Designing an antibody Fv against a DUF4031 domain-containing protein

The site on this DUF4031 domain-containing protein poses a problem of mixed chemistry. Helical leucines, alanines and a phenylalanine lie among charged side chains and the exposed backbone of a strand. A binder has to cover the nonpolar patches without leaving polar groups buried and unpaired.

Target sequence: MAVYVDDMKWPFKGMVMCHMLADTTEELHAMAALLGMERRWVQYPGTPKEHYDIPMQRRVLAVEAGAIEVNWRFVVGLIRSRRDDAT

Starting Fv: VH: EVQLQQSGAELVRPGASVKLSCKASGYSFTDSVIHWVKQTPVHGLEWIGAILVQLGNSVYNQKFKGKATLTADISSTTAYMELRSLTSEDSAVYFCISGLLAGGKDYWGQGTTLTVSS VL: DIVMTQSPSSLAVSAGEKVTLSCKSSQSFSRKYVIQTTLAWYQQKPGLSPTLLIYWASSRASGVPDRFTGSGSGTDFTLTITSVQAEDLAVYYCKQYGKGRTFGGGTKLEIK

Computed backbone of the complex, before any changes:
């Protein structure tokens, strides 16, 4: 139901990247598919850190499609929360 | 001036399909996301789904998976929503929406009234 | 799913009065480190499509008069209309767009 895009920016191959995470794996991959991201680009699949690295142009479209803009500290908290729920 | 012009009212029989259109002008249609919303007196406003025009990829509210199909034609700057296997529950006003909630503007079409009646 | 509950369901006031409309969510989406609160208010005048009044809980959309003020955080949000005008006759909807997209049931405002 919720997808998050953070404000951590870094250069990669002429693009500027950020992280995209979600409350569930299903939501993450649904947004990734919407954005034309290939499933094989997912980082840390099946773990609390599961996410995509997306370019800023795709970030804009993710927000238009309903992604929530968050500070990177939110991402840290989300990962921590998932790790705790897994125990 | 941004405008979304929706197709006219539809009267259809149960079991049929209908394809509603939403013609966009005044902005870069290709670089946008188009949302669709259903309005009824009973349920109010319900989000149906969204289409990323550039790629033609869509995401749907689970309630509308299998009911609605979203497409777009870049050459005519028109978004479409097809509703299949119509029942009286599908009678509603349907809106298309373009714009950024985060950018402080969205643009709504005028709505298309669909009546499903035998 | 997040449920958005609006109250009252309807009210009638005299022109010039102040009104406060409530929107409550079943879950908080105003959380630490969220950059913008994903809560909006819409106005739908009779026979017309909705128009955006407020986004990010408290930011007025372009062209919206100063008498419209959005506020709130956590689960409790309000739309305040100071000095209500006859043209404010409408149904007002809140919408959350952070965890899916859910509209409130609306509040009908009538002017006596």
């Amino acid at each position: 139901m919720a997808v998050y895009v953070d404000d951590m920016k870094w250069p990669f191959k002429g693009m500027v990247m950020c992280h995209m995470l979600a409350d569930t794996t299903e939501e993450l991959h649904a947004m990734a598919a919407l954005l034309g991201m290939e499933r094989r680009w997912v980082q840390y699949p099946g773990t609390p850190k599961e996410h995509y690295d997306i370019p800023m142009q795709r970030r804009v479209l993710a927000v238009e499609a309903g992604a929530i803009e968050v500070n990177w500290r939110f991402v840290v908290g989300l990962i921590r929360s998932r790790r705790d729920d897994a125990t | 001036e941004v405008q979304l012009q929706q197709s006219g009212a539809e009267l259809v029989r149960p079991g049929a399909s209908v394809k509603l259109s939403c013609k966009a002008s005044g902005y870069s249609f290709t670089d946008s996301v188009i949302h669709w919303v259903k309005q009824t007196p009973v349920h109010g406003l319900e989000w149906i789904g969204a289409i990323l025009v550039q790629l033609g990829n869509s995401v749907y509210n689970q309630k509308f998976k299998g009911k609605a199909t979203l497409t777009a034609d870049i050459s005519s700057t028109t978004a479409y929503m097809e509703l299949r296997s119509l029942t009286s529950e599908d009678s509603a006003v349907y809106f298309c929406i373009s714009g950024l909630l985060a950018g402080g503007k969205d643009y709504w079409g005028q709505g298309t009234t669909l009546t499903v009646s035998s | 799913d997040i449920v958005m509950t609006q109250s009252p369901s309807s009210l009638a006031v005299s022109a010039g009065e102040k009104v406060t409309l409530s929107c409550k969510s079943s879950q908080s989406f105003s959380r630490k480190y969220v950059i913008q609160t994903t809560l909006a208010w819409y106005q739908q005048k009779p026979g017309l499509s909705p128009t955006l009044l407020i986004y990010w809980a408290s930011s007025r959309a372009s062209g919206v008069p100063d008498r419209f003020t959005g506020s709130g955080s956590g689960t409790d949000f309000t739309l305040t209309i100071t000095s209500v005008q006859a043209e404010d006759l409408a149904v007002y909807y809140c919408k959350q767009y952070g965890k899916g997209r859910t509209f409130g049931g609306g509040t009908k405002l009538e002017i006596k």

Nothing here is measured: the structures are predictions, and each outcome comes from comparing how the modelled interfaces rate. Binder residues are marked HC (heavy chain) or LC (light chain), and unmarked residues belong to the target. Numbering runs sequentially along each chain and follows no antibody scheme. Each trial mutates the best design so far, the incumbent, and is compared with it.

Trial 1. LC Tyr33→Pro / LC Val34→Leu. In CDR-L1, the tyrosine forms a backbone hydrogen bond with Asn71 and lies against Asn71, Arg73 and Phe74, while the valine touches Phe74. The variant heavily underperforms in silico, and no reliable binding pose emerges. Proline lacks both an amide hydrogen and an aromatic ring, so it may undo the pairing and packing, though the leucine could also contribute.

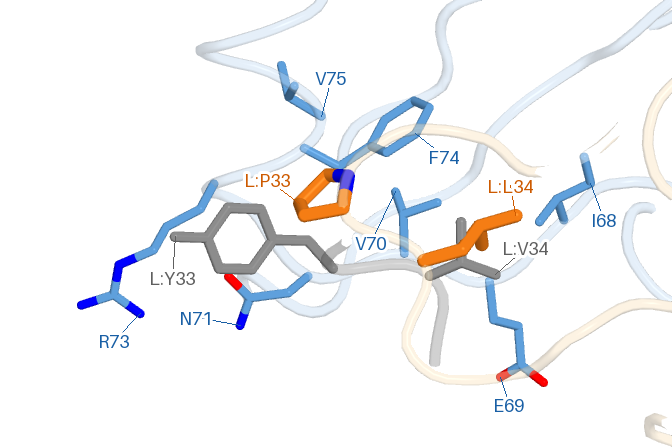
LC Tyr33→Pro / LC Val34→Leu overlaid on the starting pose near Asn71, Arg73 and Phe74, with old side chains gray, new ones orange and target residues blue. Only one of the repeated predictions is pictured each time, with dashes for its possible hydrogen bonds; a bond that most other predictions lack is treated as absent in the text.

Trial 2. HC Leu55→Phe. This CDR-H2 leucine only grazes Leu34, Leu35, Gly36 and Arg58. The calculation favors the mutation, and the variant becomes the incumbent. The ring rests on Leu35, Gly36, Arg58 and Leu61, probably covering a surface that leucine cannot fill. Elsewhere, HC His35 shifts its hydrogen bond from the backbone of Glu64 to the side chain.

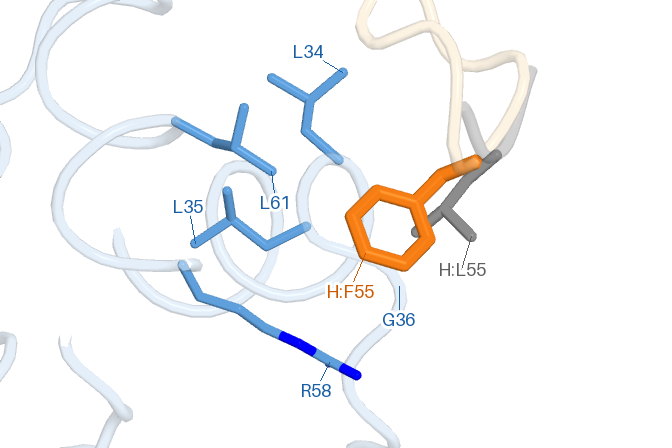
HC Leu55→Phe beside Leu35, Gly36, Arg58 and Leu61.

Trial 3. HC Leu52→Met / LC Tyr33→Phe. The CDR-H2 leucine contacts Leu34 and Leu35, and the tyrosine sits on Asn71, Arg73 and Phe74. This pair underperforms in silico. Phenylalanine keeps the tyrosine's contacts and methionine also reaches Leu61, but HC Asn57 loses its hydrogen bond to the Leu34 backbone. The contacts do not clearly explain the decline.

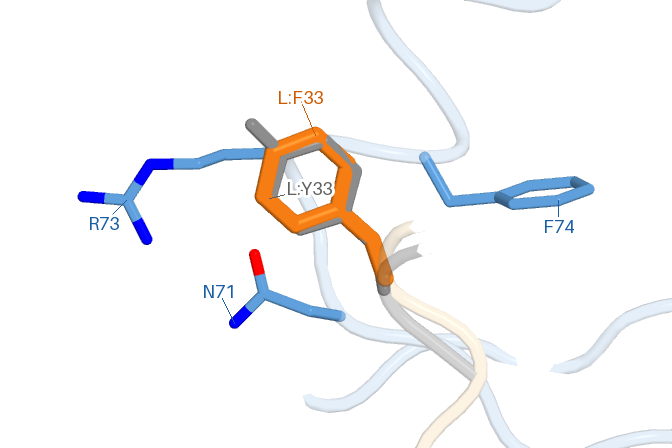
LC Tyr33→Phe with Asn71, Arg73 and Phe74.

Trial 4. HC Phe55→Tyr / HC Ser58→Gly. The phenylalanine covers Leu35, Gly36, Arg58 and Leu61, and the nearby serine brushes Leu34. The calculation finds little difference, so the incumbent stays. Tyrosine hydrogen-bonds to Arg58 and keeps the other ring contacts, while glycine remains peripheral. The new bond may merely repay the cost of taking a hydroxyl out of water.

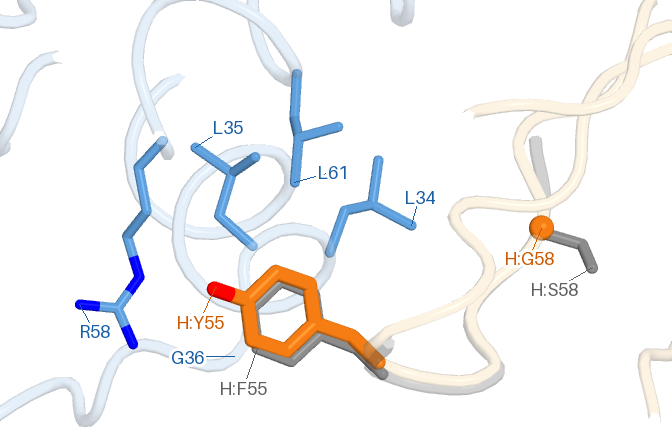
HC Phe55→Tyr / HC Ser58→Gly near Leu34, Leu35, Gly36, Arg58 and Leu61.

Trial 5. HC Phe55→Gln / LC Val34→Arg. The ring occupies the patch around Leu35, and the valine nestles against Ile68 and Phe74. The result is strongly disfavored by the calculation, with no dependable pose. Both mutations put polar groups on largely nonpolar surfaces, and either could be responsible.

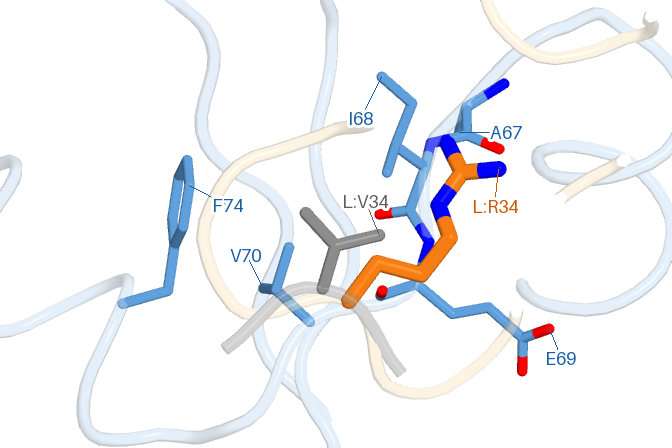
LC Val34→Arg superimposed on the incumbent's pose near Ile68 and Phe74.

Trial 6. HC Leu52→Pro / LC Arg101→Lys. The leucine touches Leu34 and Leu35, and the CDR-L3 arginine donates a hydrogen bond to the Glu64 backbone. In silico, the variant underperforms by a wide margin. Lysine keeps that bond, but proline contacts only Leu34, and HC Asn57 loses its bond to the Leu34 backbone. Proline may distort CDR-H2, although its effect is not isolated.

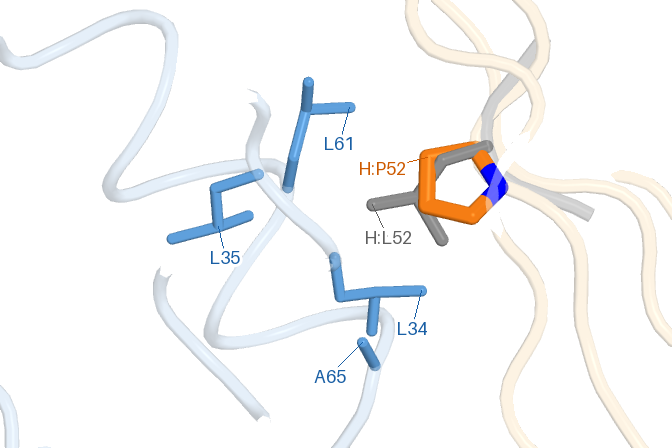
HC Leu52→Pro with Leu34, Leu35, Leu61 and Ala65.

Trial 7. HC Gly99→Lys / LC Ile35→Asp. The CDR-H3 glycine lies at the fringe of Glu64. The CDR-L1 isoleucine pairs its backbone with Glu69 and contacts Asp7, Glu69, Val70 and Asn71. The calculation strongly disfavors the pair and cannot place the binder with confidence. Aspartate would plausibly be repelled by Asp7 and Glu69, and lysine may not fit in the glycine's space.

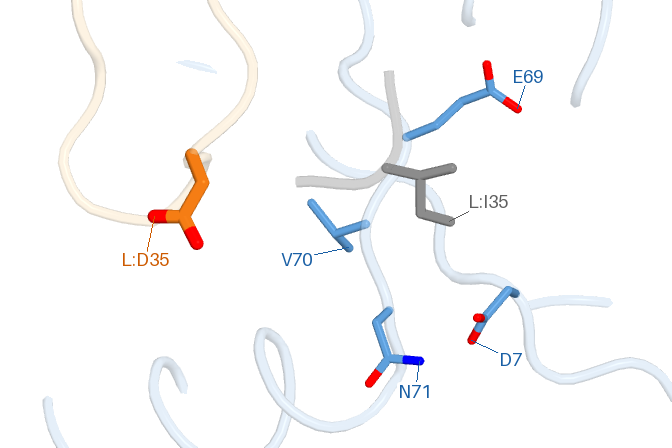
LC Ile35→Asp overlaid on the incumbent's pose among Asp7, Glu69, Val70 and Asn71.

Trial 8. LC Ile35→Leu / LC Gly98→Ile. The isoleucine lies along Asp7, Glu69, Val70 and Asn71, while the CDR-L3 glycine has only marginal contact with Gly66 and Ile68. This variant outperforms the incumbent in silico and replaces it. Leucine preserves the same contacts, including the backbone bond to Glu69, and LC Ile98 now leans on Ile68. Added nonpolar contact is a plausible reason, but neither mutation is tested alone.

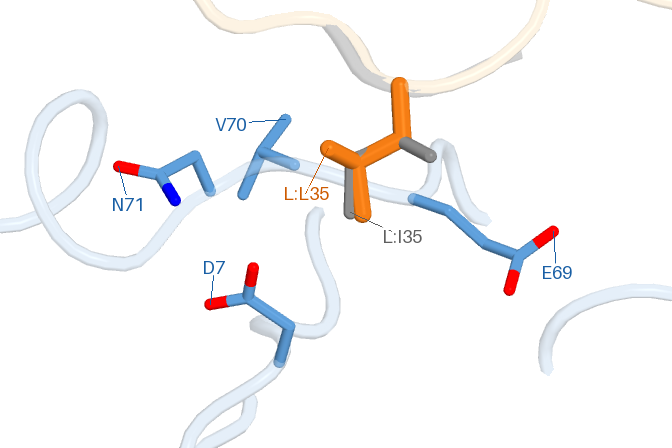
LC Ile35→Leu among Asp7, Glu69, Val70 and Asn71.

Trial 9. HC Gln54→Glu / LC Lys99→Gly. The CDR-H2 glutamine skims Gln57 and Leu61, and the CDR-L3 lysine skims Met1. The combination is disfavored by the calculation. Glycine gains a backbone hydrogen bond with Gly66, whereas glutamate only brushes Leu61. An unpaired charge beside that leucine could be the cost.

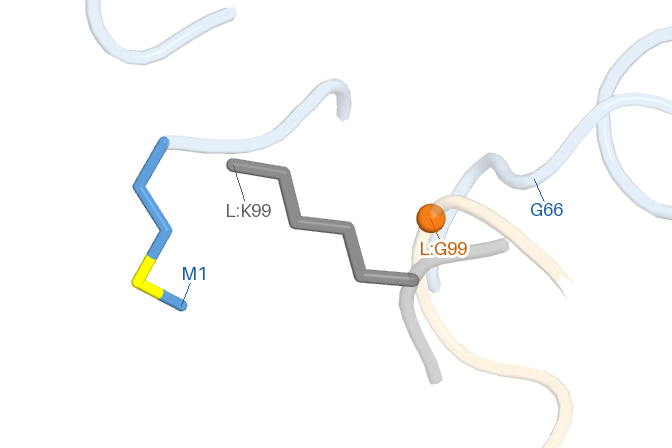
LC Lys99→Gly near Met1 and Gly66.

Trial 10. HC Gly99→Leu / LC Lys99→Gly. The original residues make only slight contact, with Glu64 and Met1 respectively. Together the mutations underperform severely in silico. The leucine hardly engages Glu64, the new glycine makes no bond to Gly66, and HC His35 loses its hydrogen bond to Glu64. That loss suggests a disturbance around the glutamate.

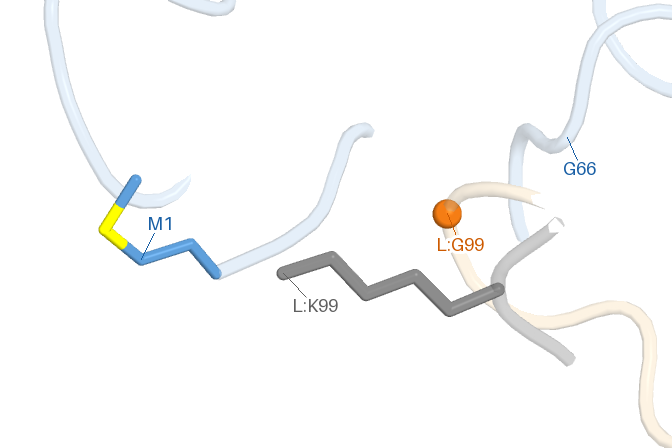
LC Lys99→Gly, from the double mutant, with Met1 and Gly66.

Trial 11. LC Lys99→Gly. The lysine at the edge of Met1 is now replaced on its own. The variant is about level with the incumbent in silico and is not kept. The backbone bond with Gly66 forms without an evident benefit. The lysine therefore seems dispensable, which points to the HC mutations in trials 9 and 10.

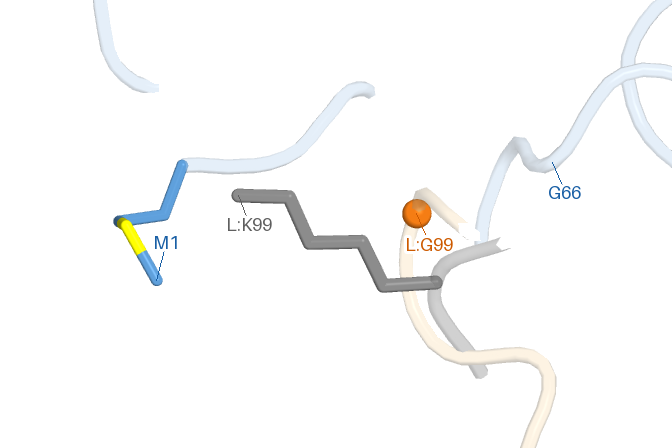
The single mutation LC Lys99→Gly with Met1 and Gly66.

Trial 12. HC Gly99→Leu. The glycine bordering Glu64 is mutated alone. The calculation disfavors it, though less sharply than the pair in trial 10. Leucine adds no firm contact, and the bond from HC His35 to Glu64 disappears again. A large side chain here probably crowds that interaction, which would also fit the lysine in trial 7.

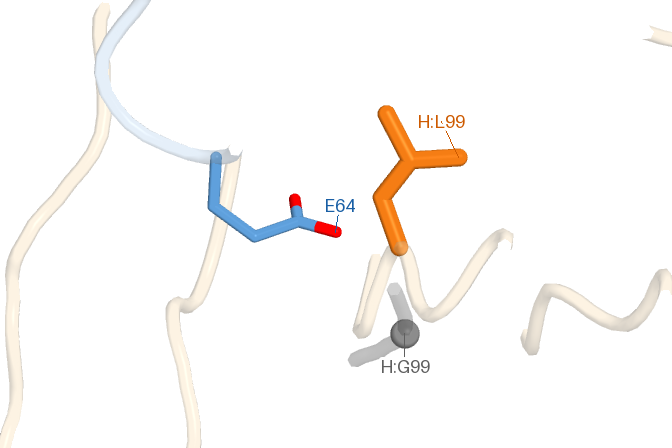
HC Gly99→Leu next to Glu64.

Trial 13. LC Tyr33→Trp / LC Arg101→Tyr. The tyrosine spans Asn71, Arg73 and Phe74, and in this incumbent the arginine holds Glu64 through both a backbone hydrogen bond and a salt bridge. The variant underperforms in silico. Tryptophan retains the old contacts, and LC Tyr101 keeps the hydrogen bond but cannot form the salt bridge. Lost charge pairing may be the cause, though the bulkier tryptophan could share in it.

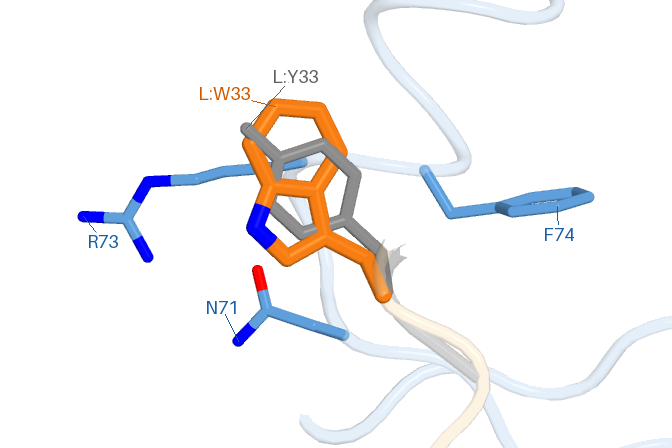
LC Tyr33→Trp against Asn71, Arg73 and Phe74.

Trial 14. HC His35→Tyr / HC Leu101→Ile. The CDR-H1 histidine hydrogen-bonds to Glu64, which the CDR-H3 leucine only grazes. This pair is heavily disfavored by the calculation and yields no trustworthy pose. Tyrosine may be too long for the histidine's place, but the two effects cannot be separated.

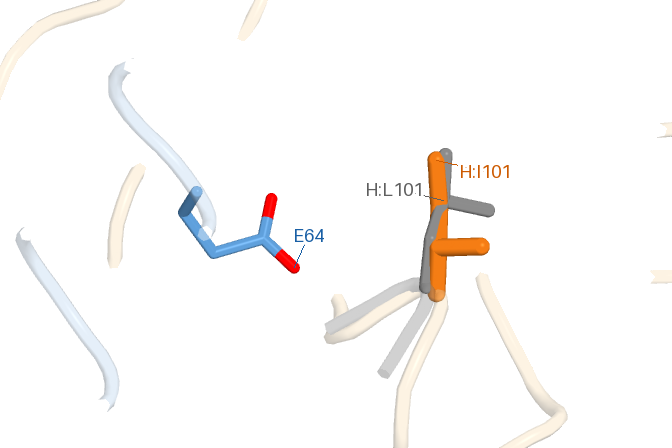
HC Leu101→Ile superimposed on the incumbent's pose near Glu64.

Trial 15. HC Leu52→Val / LC Gln36→His. The leucine contacts Leu34 and Leu35, and the CDR-L1 glutamine just reaches Glu69. The calculation favors the pair, making this the new incumbent. Valine touches Leu34 and Leu61, histidine settles against Glu69, HC Val59 meets Leu34, and HC His35 bonds to the Glu64 backbone. A closer fit may explain the gain, though neither mutation can be credited alone. HC Asn57 again loses its bond to Leu34, so that loss need not explain trials 3 and 6.

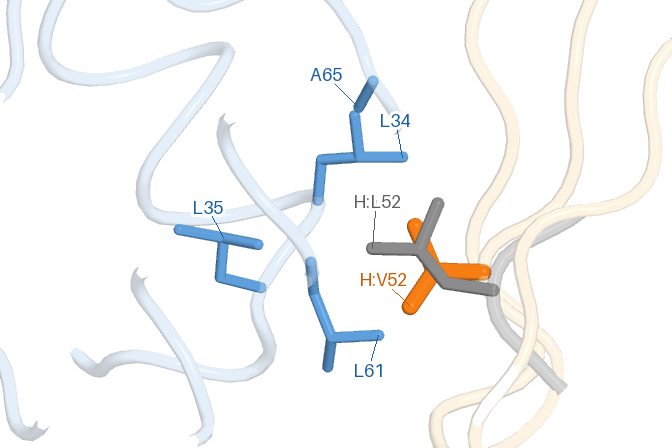
HC Leu52→Val with Leu34, Leu35, Leu61 and Ala65.

Trial 16. LC Lys99→Ile / LC Gly100→Tyr. In CDR-L3, the lysine now rests on Met1, and the glycine has no lasting target contact. The calculation is essentially indifferent, and the incumbent stands. The new isoleucine only brushes Met1 and the tyrosine finds no partner, although LC Ile98 regains a contact with Ile68. These two positions appear peripheral.

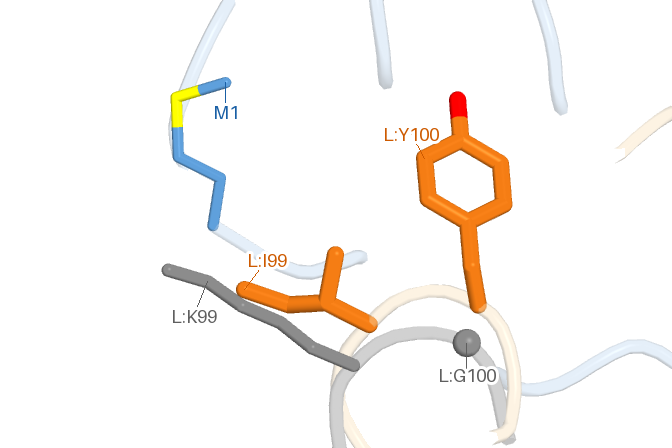
LC Lys99→Ile / LC Gly100→Tyr near Met1.

Trial 17. HC Leu101→Ala / HC Ala102→Leu. Both CDR-H3 residues sit at the margin of Glu64. The swap makes no appreciable difference in silico and is not carried forward. Alanine stays marginal and leucine has no persistent contact, suggesting that this stretch contributes little to the interface.

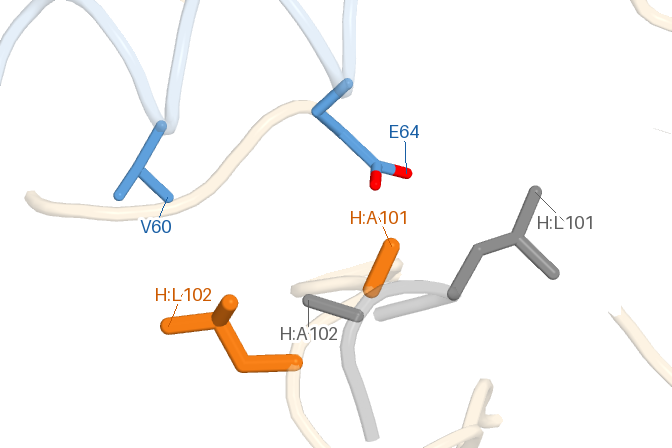
HC Leu101→Ala / HC Ala102→Leu near Val60 and Glu64.

Trial 18. HC Phe55→Tyr / HC Ser58→Tyr. The phenylalanine lies on Leu35, Gly36 and Arg58, and the serine is just within reach of Leu34. The variant roughly ties the incumbent in silico, and the incumbent is retained. As in trial 4, HC Tyr55 hydrogen-bonds to Arg58 without a net gain, while HC Tyr58 hardly meets Leu34. The ring at HC 55 seems to matter more than its hydroxyl.

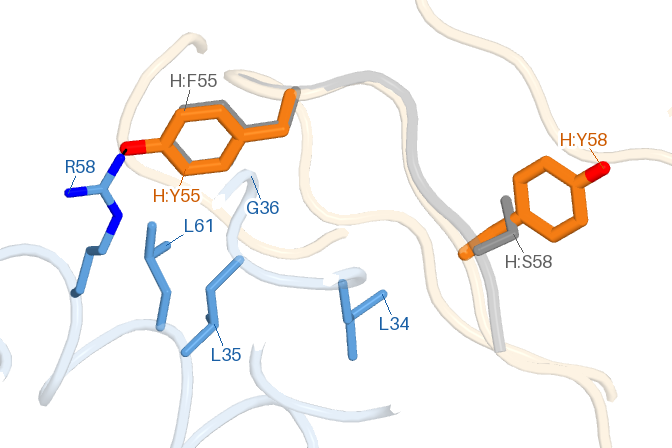
HC Phe55→Tyr / HC Ser58→Tyr near Leu34, Leu35, Gly36 and Arg58.

The best design overall comes from trial 15 and carries HC Leu52→Val / HC Leu55→Phe / LC Ile35→Leu / LC Gln36→His / LC Gly98→Ile. It far outperforms the starting Fv in silico, and its interface is predicted with confidence.

Final Fv: VH: EVQLQQSGAELVRPGASVKLSCKASGYSFTDSVIHWVKQTPVHGLEWIGAIVVQFGNSVYNQKFKGKATLTADISSTTAYMELRSLTSEDSAVYFCISGLLAGGKDYWGQGTTLTVSS VL: DIVMTQSPSSLAVSAGEKVTLSCKSSQSFSRKYVLHTTLAWYQQKPGLSPTLLIYWASSRASGVPDRFTGSGSGTDFTLTITSVQAEDLAVYYCKQYIKGRTFGGGTKLEIK

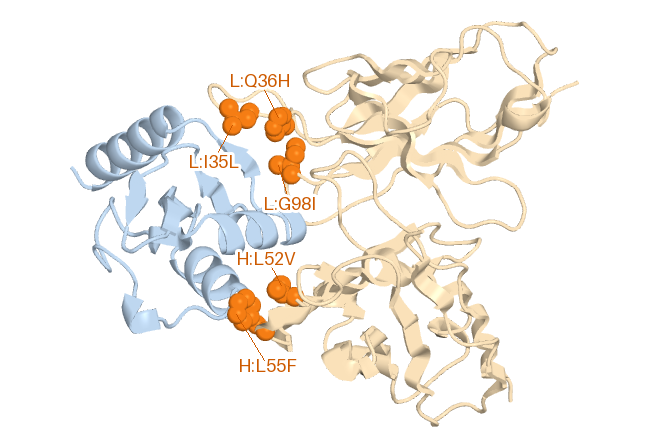
The final complex, with the target pale blue, the binder pale orange and the side chains that differ from the start as orange spheres.

On the helical part of this target, the predictions favor nonpolar cover from CDR-H2. That means an aromatic ring at HC 55 over Leu35, Gly36 and Arg58, the only improvement isolated by a single mutation, and a compact aliphatic residue at HC 52 against Leu34 and Leu61. Around Glu64, they favor hydrogen-bond donors, histidine at HC 35 and arginine at LC 101, with glycine at HC 99 leaving room.

Along the strand, they favor CDR-L1 backbone pairing with Glu69 and Asn71, supported by tyrosine at LC 33 and aliphatic residues at LC 34 and LC 35. Histidine at LC 36 and isoleucine at LC 98 each arrive as part of a favored pair. HC 58, HC 101, HC 102, LC 99 and LC 100 look tolerant.

The predictions argue against bulk at HC 99. On the weaker evidence of paired mutations, they also argue against proline at HC 52 or LC 33, tyrosine at HC 35, acids at HC 54 or LC 35, and strongly polar side chains at HC 55 or LC 34.